# Shaping a minibinder against a Hymenobacter STAS/SEC14 protein

The starting design was a 65-residue minibinder with two helices, and it had no reliably defined seat on its target, a STAS/SEC14 domain-containing protein from Hymenobacter. All structures, and all verdicts on whether a swap helped or hurt binding, were computed rather than measured.

Target sequence: MVATDTQPVLALNDRYGAPLAEFYYLPQGRVLYVHWHGNLTADEVIRAVTEGSTLMARYPFTRVLNDKRETSGDWSEALPWLEYEWLPLAVAGGIRAIAYLLSPDLESQIVSQEFMEDIGRQVHTALFLHEEPARLWLLQQQ

Starting binder: MKGLSKEERKEVIAKRVERFLAFLKRMRKVADSGVSEEEYQKRFKKDKDELAEENRKLLEEYLKR

Here is the predicted structure of the unmutated complex.
Amino acid sequence: MVATDTQPVLALNDRYGAPLAEFYYLPQGRVLYVHWHGNLTADEVIRAVTEGSTLMARYPFTRVLNDKRETSGDWSEALPWLEYEWLPLAVAGGIRAIAYLLSPDLESQIVSQEFMEDIGRQVHTALFLHEEPARLWLLQQQ
Amino acid sequence: MKGLSKEERKEVIAKRVERFLAFLKRMRKVADSGVSEEEYQKRFKKDKDELAEENRKLLEEYLKR
Repeated sequence: MVATDTQPVLALNDRYGAPLAEFYYLPQGRVLYVHWHGNLTADEVIRAVTEGSTLMARYPFTRVLNDKRETSGDWSEALPWLEYEWLPLAVAGGIRAIAYLLSPDLESQIVSQEFMEDIGRQVHTALFLHEEPARLWLLQQQ
Repeated sequence: MKGLSKEERKEVIAKRVERFLAFLKRMRKVADSGVSEEEYQKRFKKDKDELAEENRKLLEEYLKR
């Protein structure tokens, strides 16, 4: 139950031409759903988040659901950029809550508890294993 | 923002936020004006590229200090 229309509002490929991230706007709840693919690197994450942030001009999302259940790789070098350079733009642009869907596998646990606590001082944040709890939680955040 | 002091980083971030919000406001007005999708995308690409260039120049100005 990832997307009802199956048509993303933005689709990005990695440097090899494979899918990297597909962005869907879900009007109910003003959620931007991002389906991430592949072996992630910090550079590709930064690029995708930069491009995705411009969607605020057209879509009034205030909640983000990052689905990283089918990804691998070490993108931890992007975390300082996300906290110090991206987050101020996101907050000013109206983002109130961010949820991550992660696999229980070790590779998907790159998003550290410390990072989540740091950004949690500015936006509501949480980690989930399953989509339905994440969606319900996002809808409850004000 | 390697190469910037703590105070300079705060200043650069604040200016980037202001410019990003102005960009969003302009593009929202374009979307609300009823232009075609083709015209919207042309204006979007132009404004996005200009914002990126402005931010690049902003960082260069601070690094020259």

Each design was built from and compared with the best one so far, called the reference. Swapped positions always belong to the binder.

## 1. Positions 16 and 23

If R to H at position 16 and F to V at position 23 were made, the binder was predicted to bind worse. Both sites lay in the first helix. Neither version could be placed reliably on the target, so contacts offered no explanation, and the start remained the reference.

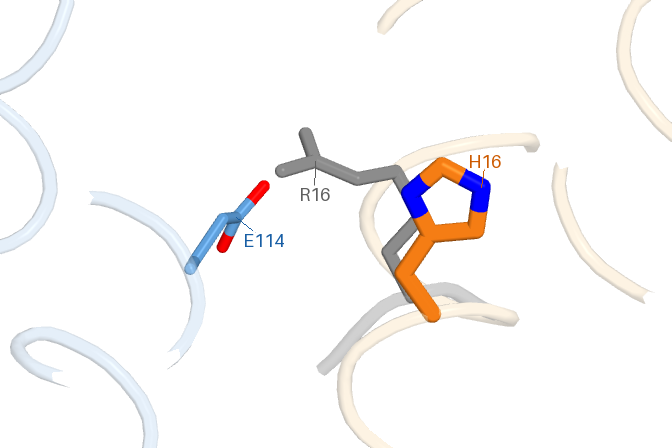
R to H at position 16 near target E114, with the old binder laid onto the new pose, the old side chain gray, the new one orange and target residues blue. The close-ups each come from a single predicted structure, whose polar contacts are dashed; the description keeps to bonds found in a majority of the models.

## 2. Position 20

F to H at position 20 — predicted call: worse. A hydrophobic ring in the first helix became smaller and more polar, but with the pose still uncertain, no particular contact could be blamed. The swap was dropped.

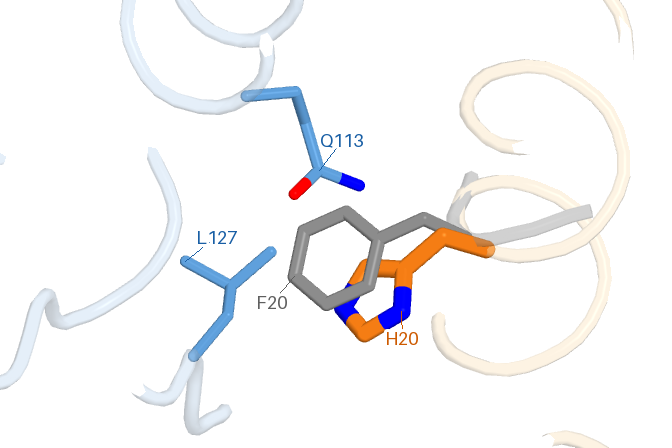
F to H at position 20, overlaid in the new pose with target Q113 and L127.

## 3. Positions 21 and 37

With L to I at position 21 and E to M at position 37, predicted engagement of the target waned. The first helix gained a β-branched residue and the second lost a negative charge. No dependable pose emerged to show which mattered, and neither was kept.

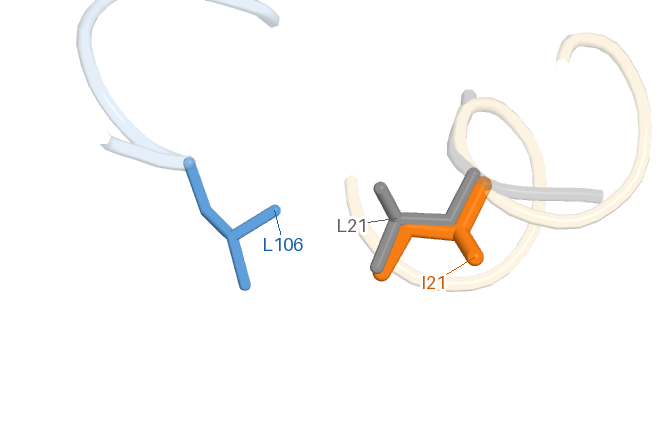
L to I at position 21, overlaid in the new pose with target L106.

## 4. Positions 23, 25 and 48

When F to W at position 23, K to A at position 25 and K to L at position 48 were made, the binder was predicted to bind far better. A well-defined pose appeared. From the first helix, W23 rested against target T54 and A57, while L48 reached target T54 from the second. Binder A25 made no lasting contact.

Threonine and alanine offer methyl groups to nonpolar neighbours, which may explain why a broad ring and a leucine suited this patch, although no swap could be credited alone. This design became the reference.

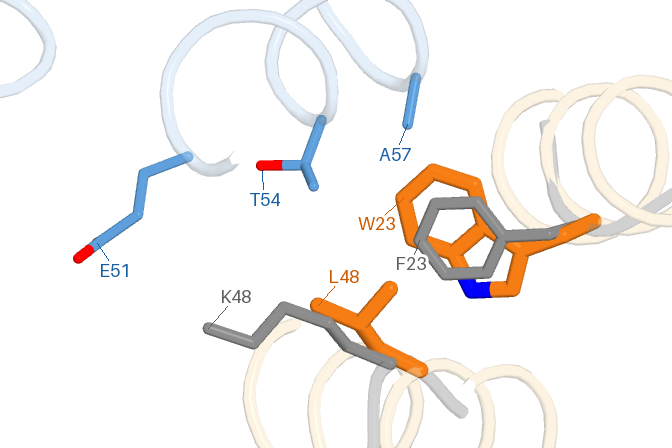
K to L at position 48 and F to W at position 23, with target E51, T54 and A57.

## 5. Position 47

D to A at position 47 — predicted call: better. This second-helix site had no persistent contact with the target before or after. Alanine favors a helix much more than aspartate does, so it may have steadied the segment carrying binder L48. The swap was carried forward.

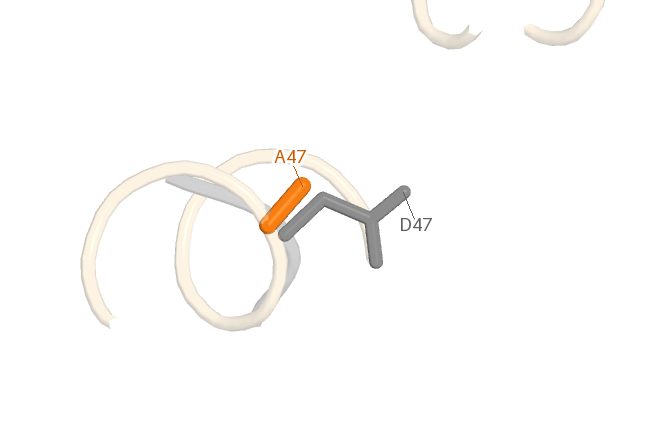
D to A at position 47, with no target residue near enough to draw.

## 6. Positions 1, 16 and 37

With M to K at position 1, R to F at position 16 and E to D at position 37, modelled engagement fell sharply. Target E85 had been met by binder M1, in a loop, and by a salt bridge from R16. Now K1 made no steady contact, and F16 only grazed target E85 and L89. Binder D37 preserved the salt bridge to target R58, but M27 lost its packing against target A57.

Looser contact around target E85 was one possible cause, though the swaps could not be separated. The reference stood.

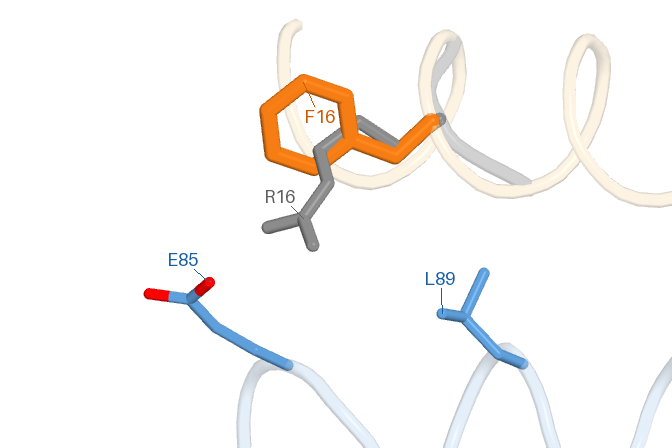
R to F at position 16, with target E85 and L89.

## 7. Positions 20, 21 and 44

If F to S at position 20, L to Y at position 21 and F to Y at position 44 were made, binding was expected to be far worse. In the reference, F20 lay against target M56 and L89, L21 against target A92, and F44 against target T54.

The variant sat differently. S20 hydrogen-bonded to the backbone of target L127 and touched F128, Y21 met target P133, and Y44 formed hydrogen bonds along target Q140 to Q142. Making the hydrophobic face more polar probably cost it the earlier site, and the design was set aside.

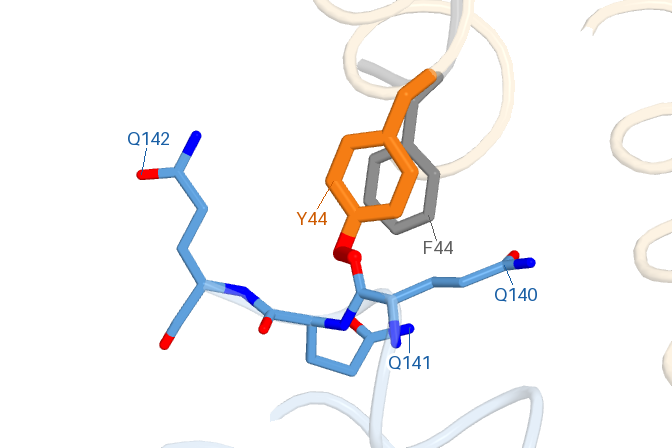
F to Y at position 44, overlaid in the new pose with target Q140, Q141 and Q142.

## 8. Positions 17, 23, 27 and 40

V to E at position 17, W to L at position 23, M to L at position 27 and Y to F at position 40 — predicted call: far worse. The pose became uncertain. Previously, V17 had nestled against target P88 and L89, W23 and M27 had shared target A57, and Y40 had leaned on target R58.

A charge facing nonpolar proline and leucine was a plausible liability, but every swap disturbed a contact. None was retained.

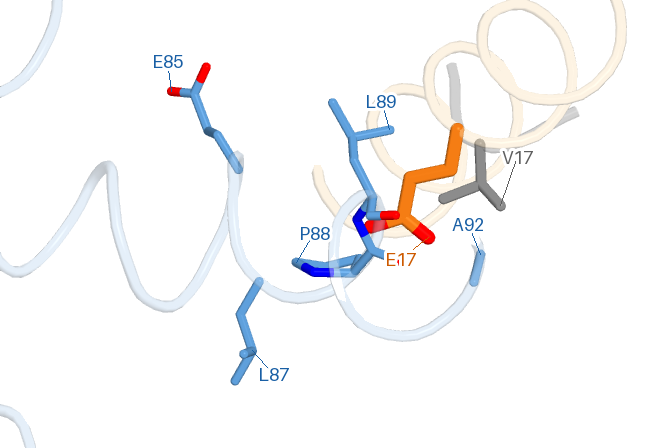
V to E at position 17, overlaid in the earlier pose with target E85, P88, L89 and A92.

## 9. Positions 16, 21 and 31

With R to K at position 16, L to D at position 21 and A to G at position 31, predicted engagement weakened greatly. K16 kept the salt bridge to target E85, and binder I13 gained contact with target Y84. However, D21 only skimmed target A92 and G93, where leucine had fitted against A92, and G31 lost alanine's faint touch on target A57.

Lost hydrophobic packing may have been compounded by the poor helix-forming tendency of aspartate and glycine. The reference was unchanged.

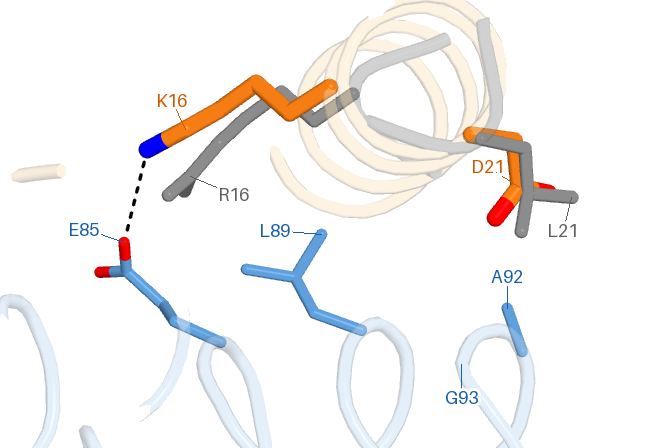
R to K at position 16 and L to D at position 21, with target E85, L89, A92 and G93.

## 10. Positions 16 and 44

When R to V at position 16 and F to E at position 44 were made, the binder was predicted to bind better. V16 gave up the salt bridge to target E85 and merely brushed L89, while E44 touched target T54 more lightly than phenylalanine had. Binder W23 and M27 also eased away from target A57.

These losses did not explain the gain, but they showed that this salt bridge was dispensable in the model. Both swaps entered the reference.

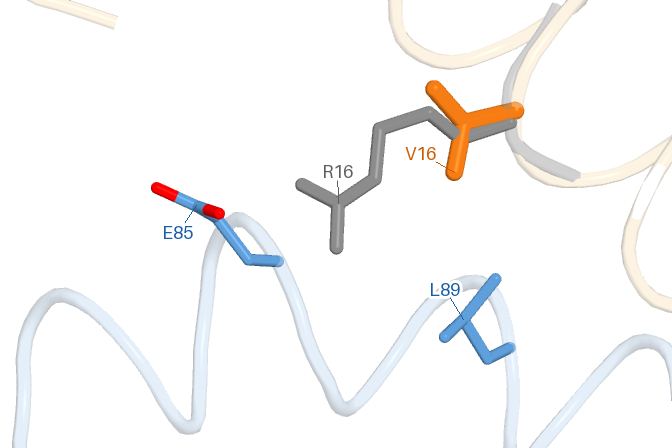
R to V at position 16, with target E85 and L89.

## 11. Position 20

F to A at position 20 — predicted call: far worse. The phenyl ring had spanned target M56 and L89, joining two helical stretches of the site, and without it the binder had no settled placement. Because this swap came alone, it was strong evidence for an anchoring role that a methyl group was presumably too small to fill. F20 stayed.

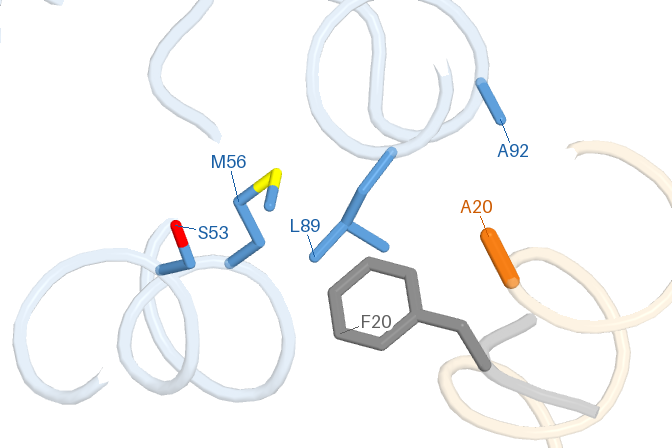
F to A at position 20, with target S53, M56, L89 and A92.

## 12. Positions 24 and 48

With L to M at position 24 and L to K at position 48, computed engagement declined. M24 kept leucine's contacts with target M56 and A57 and added G93, while K48 traded packing against target T54 for a salt bridge to E51. Binder F20 and W23 picked up target S53 and A57, respectively.

Yet binder R28 lost both its hydrogen bond to the backbone of target M56 and its contact with A57. The losses may have outweighed the additions, especially as exposed salt bridges often contribute little. Both leucines were retained.

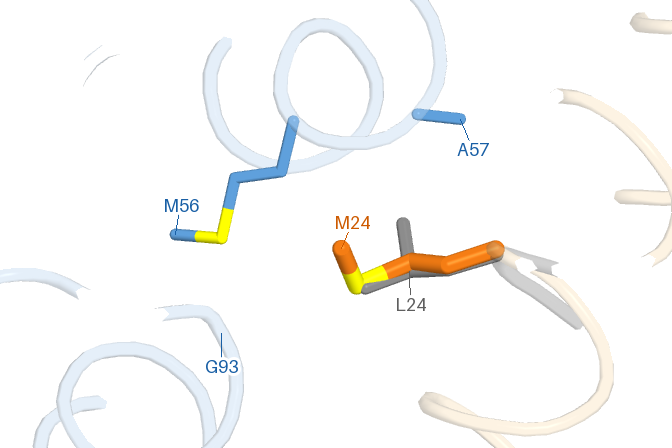
L to M at position 24, with target M56, A57 and G93.

## 13. Position 27

If M to G at position 27 was made, the binder was expected to bind far worse. Methionine had only a glancing contact with target A57, yet its removal left the pose unresolved. Glycine may have loosened the first helix or removed support for neighbouring side chains. The swap was rejected.

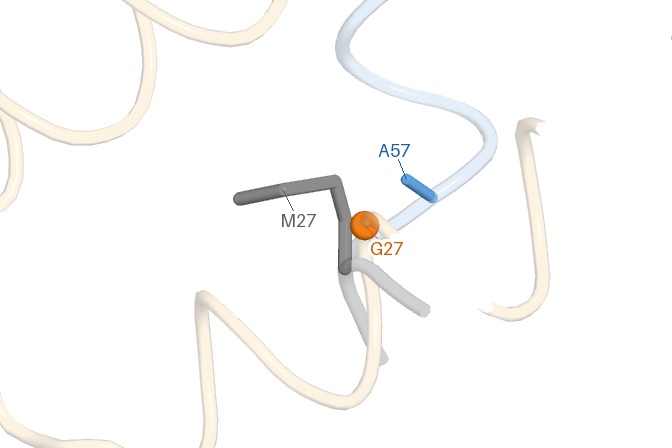
M to G at position 27, with target A57.

## 14. Positions 13, 16, 17 and 20

I to W at position 13, V to Q at position 16, V to R at position 17 and F to I at position 20 — predicted call: far worse. The old residues had formed a nonpolar strip over target P88, L89 and M56, with V16 contributing little. Added bulk, added charge and loss of the ring could each have spoiled that fit. No reliable pose remained, and the reference held.

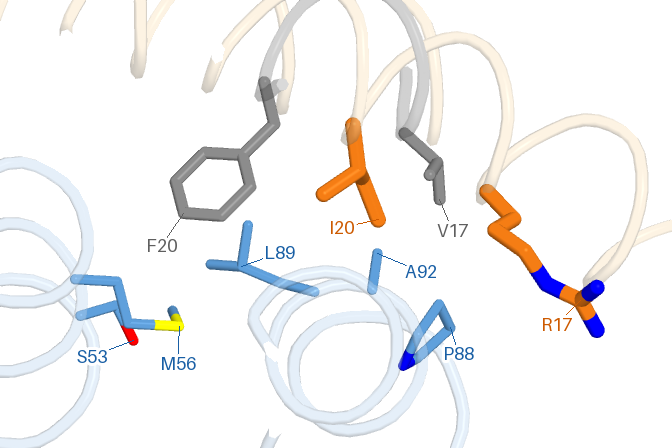
F to I at position 20 and V to R at position 17, with target M56, P88 and L89.

## 15. Position 40

With Y to L at position 40, predicted engagement dropped steeply. Tyrosine had lain against target R58 from the second helix, whereas the leucine variant could not be placed with confidence. An aromatic ring can stack with arginine's flat, charged group, which suggested that hydrophobicity alone was insufficient here. Y40 was kept.

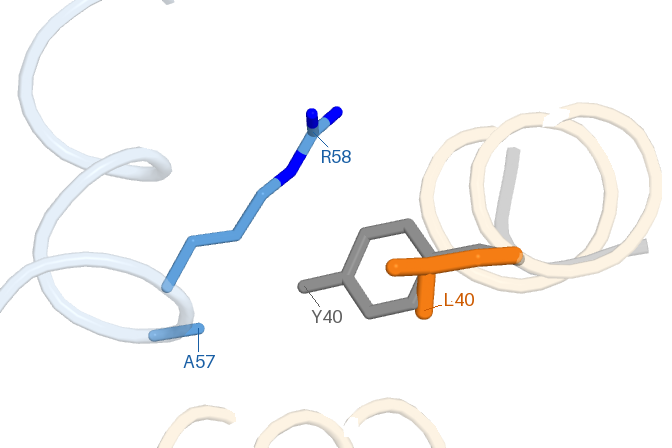
Y to L at position 40, with target A57 and R58.

## 16. Positions 16, 19, 23 and 49

When V to Y at position 16, R to H at position 19, W to F at position 23 and D to E at position 49 were made, the binder was predicted to bind better. F23 covered target T54 as tryptophan had, Y16 lightly touched target E85 and L89, and positions 19 and 49 still made no steady contact.

Meanwhile, binder I13 gained packing against target E85, and F20 against target S53. The first helix may have settled more snugly, though the responsible swap was unclear. This design became the reference.

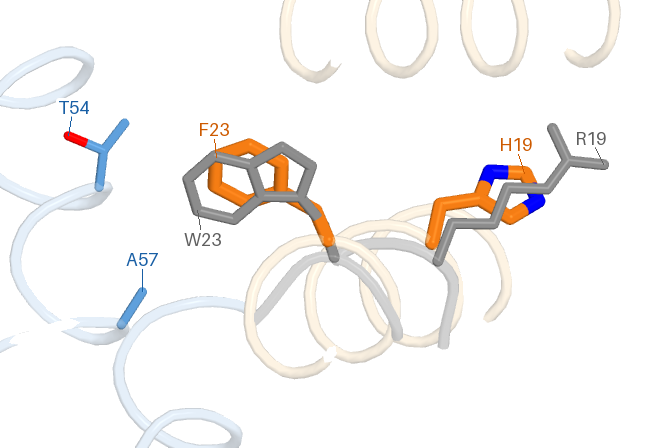
W to F at position 23 and R to H at position 19, with target T54 and A57.

## 17. Positions 20, 21, 23 and 28

F to Y at position 20, L to N at position 21, F to L at position 23 and R to E at position 28 — predicted call: far worse. The pose lost definition. Polar groups had entered side chains that faced target M56, L89 and A92, and the ring over target T54 was gone. Nor could a glutamate carboxylate donate arginine's hydrogen bond to the target M56 backbone. Any of these might have contributed, and all were discarded.

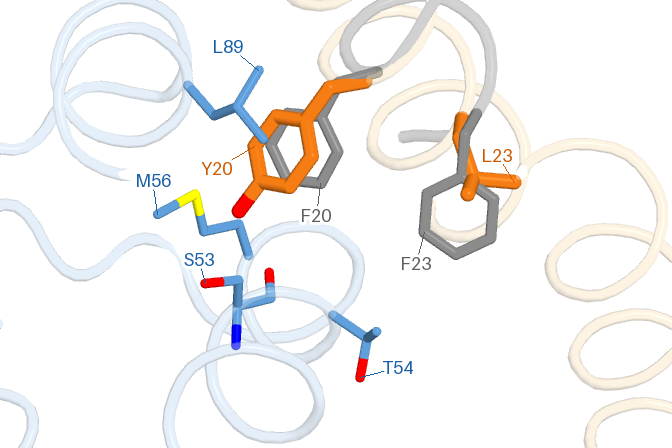
F to Y at position 20 and F to L at position 23, overlaid in the earlier pose with target S53, T54, M56 and L89.

## 18. Positions 23, 28, 37 and 40

With F to M at position 23, R to K at position 28, E to Y at position 37 and Y to T at position 40, modelled engagement waned severely. No trustworthy pose survived. The swaps removed both the acid and the ring that had held target R58, and altered the partners of target T54, M56 and A57. The result agreed with the earlier sensitivity of binder Y40 without isolating it, and the reference stood.

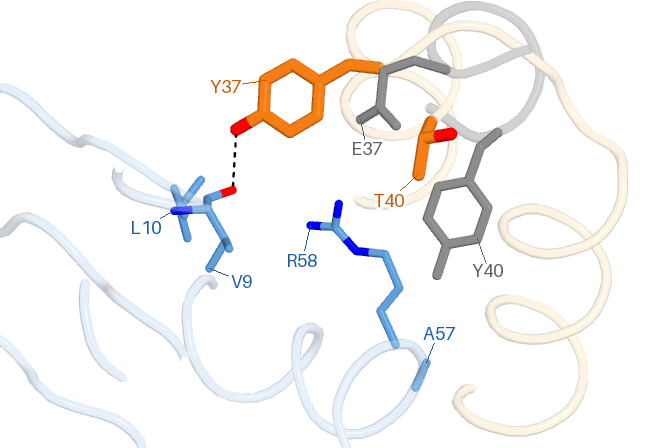
E to Y at position 37 and Y to T at position 40, with target V9, L10, A57 and R58.

## What the target wants from a binder

Design 16 was the best overall, with a confidently modelled interface and far better predicted binding than the start.

Final binder: MKGLSKEERKEVIAKYVEHFLAFLARMRKVADSGVSEEEYQKREKKALEELAEENRKLLEEYLKR

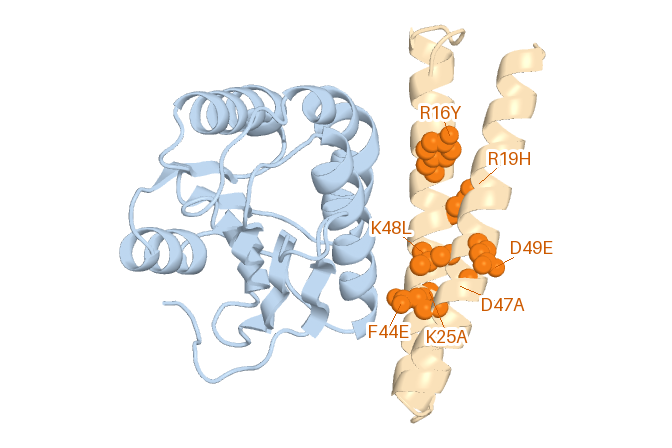
The final complex, with the target pale blue, the binder pale orange and side chains that differ from the start shown as orange spheres.

The predictions favored a hydrophobic face on the binder's first helix, anchored by F20 against target S53, M56 and L89. Aliphatic I13, V17 and L21 covered the target helix from E85 to A92, an aromatic residue at position 23 met target T54, and L24 met target M56 and A57. Binder R28 added a hydrogen bond to the target backbone.

On the second helix, the favored arrangement held target R58 with aromatic Y40 and acidic E37, while L48 rested against target T54 and E44 hydrogen-bonded to it. Alanine was preferred to aspartate at position 47, away from the contacts. Single swaps supported the choices at positions 20, 27, 40 and 47, while the rest relied on grouped swaps and modelled contacts.

The predictions argued against removing the rings at binder positions 20 and 40, putting glycine at 27 and, less directly, placing charged or polar side chains at 17, 21 or 48. Extra contacts alone did not guarantee better predicted binding.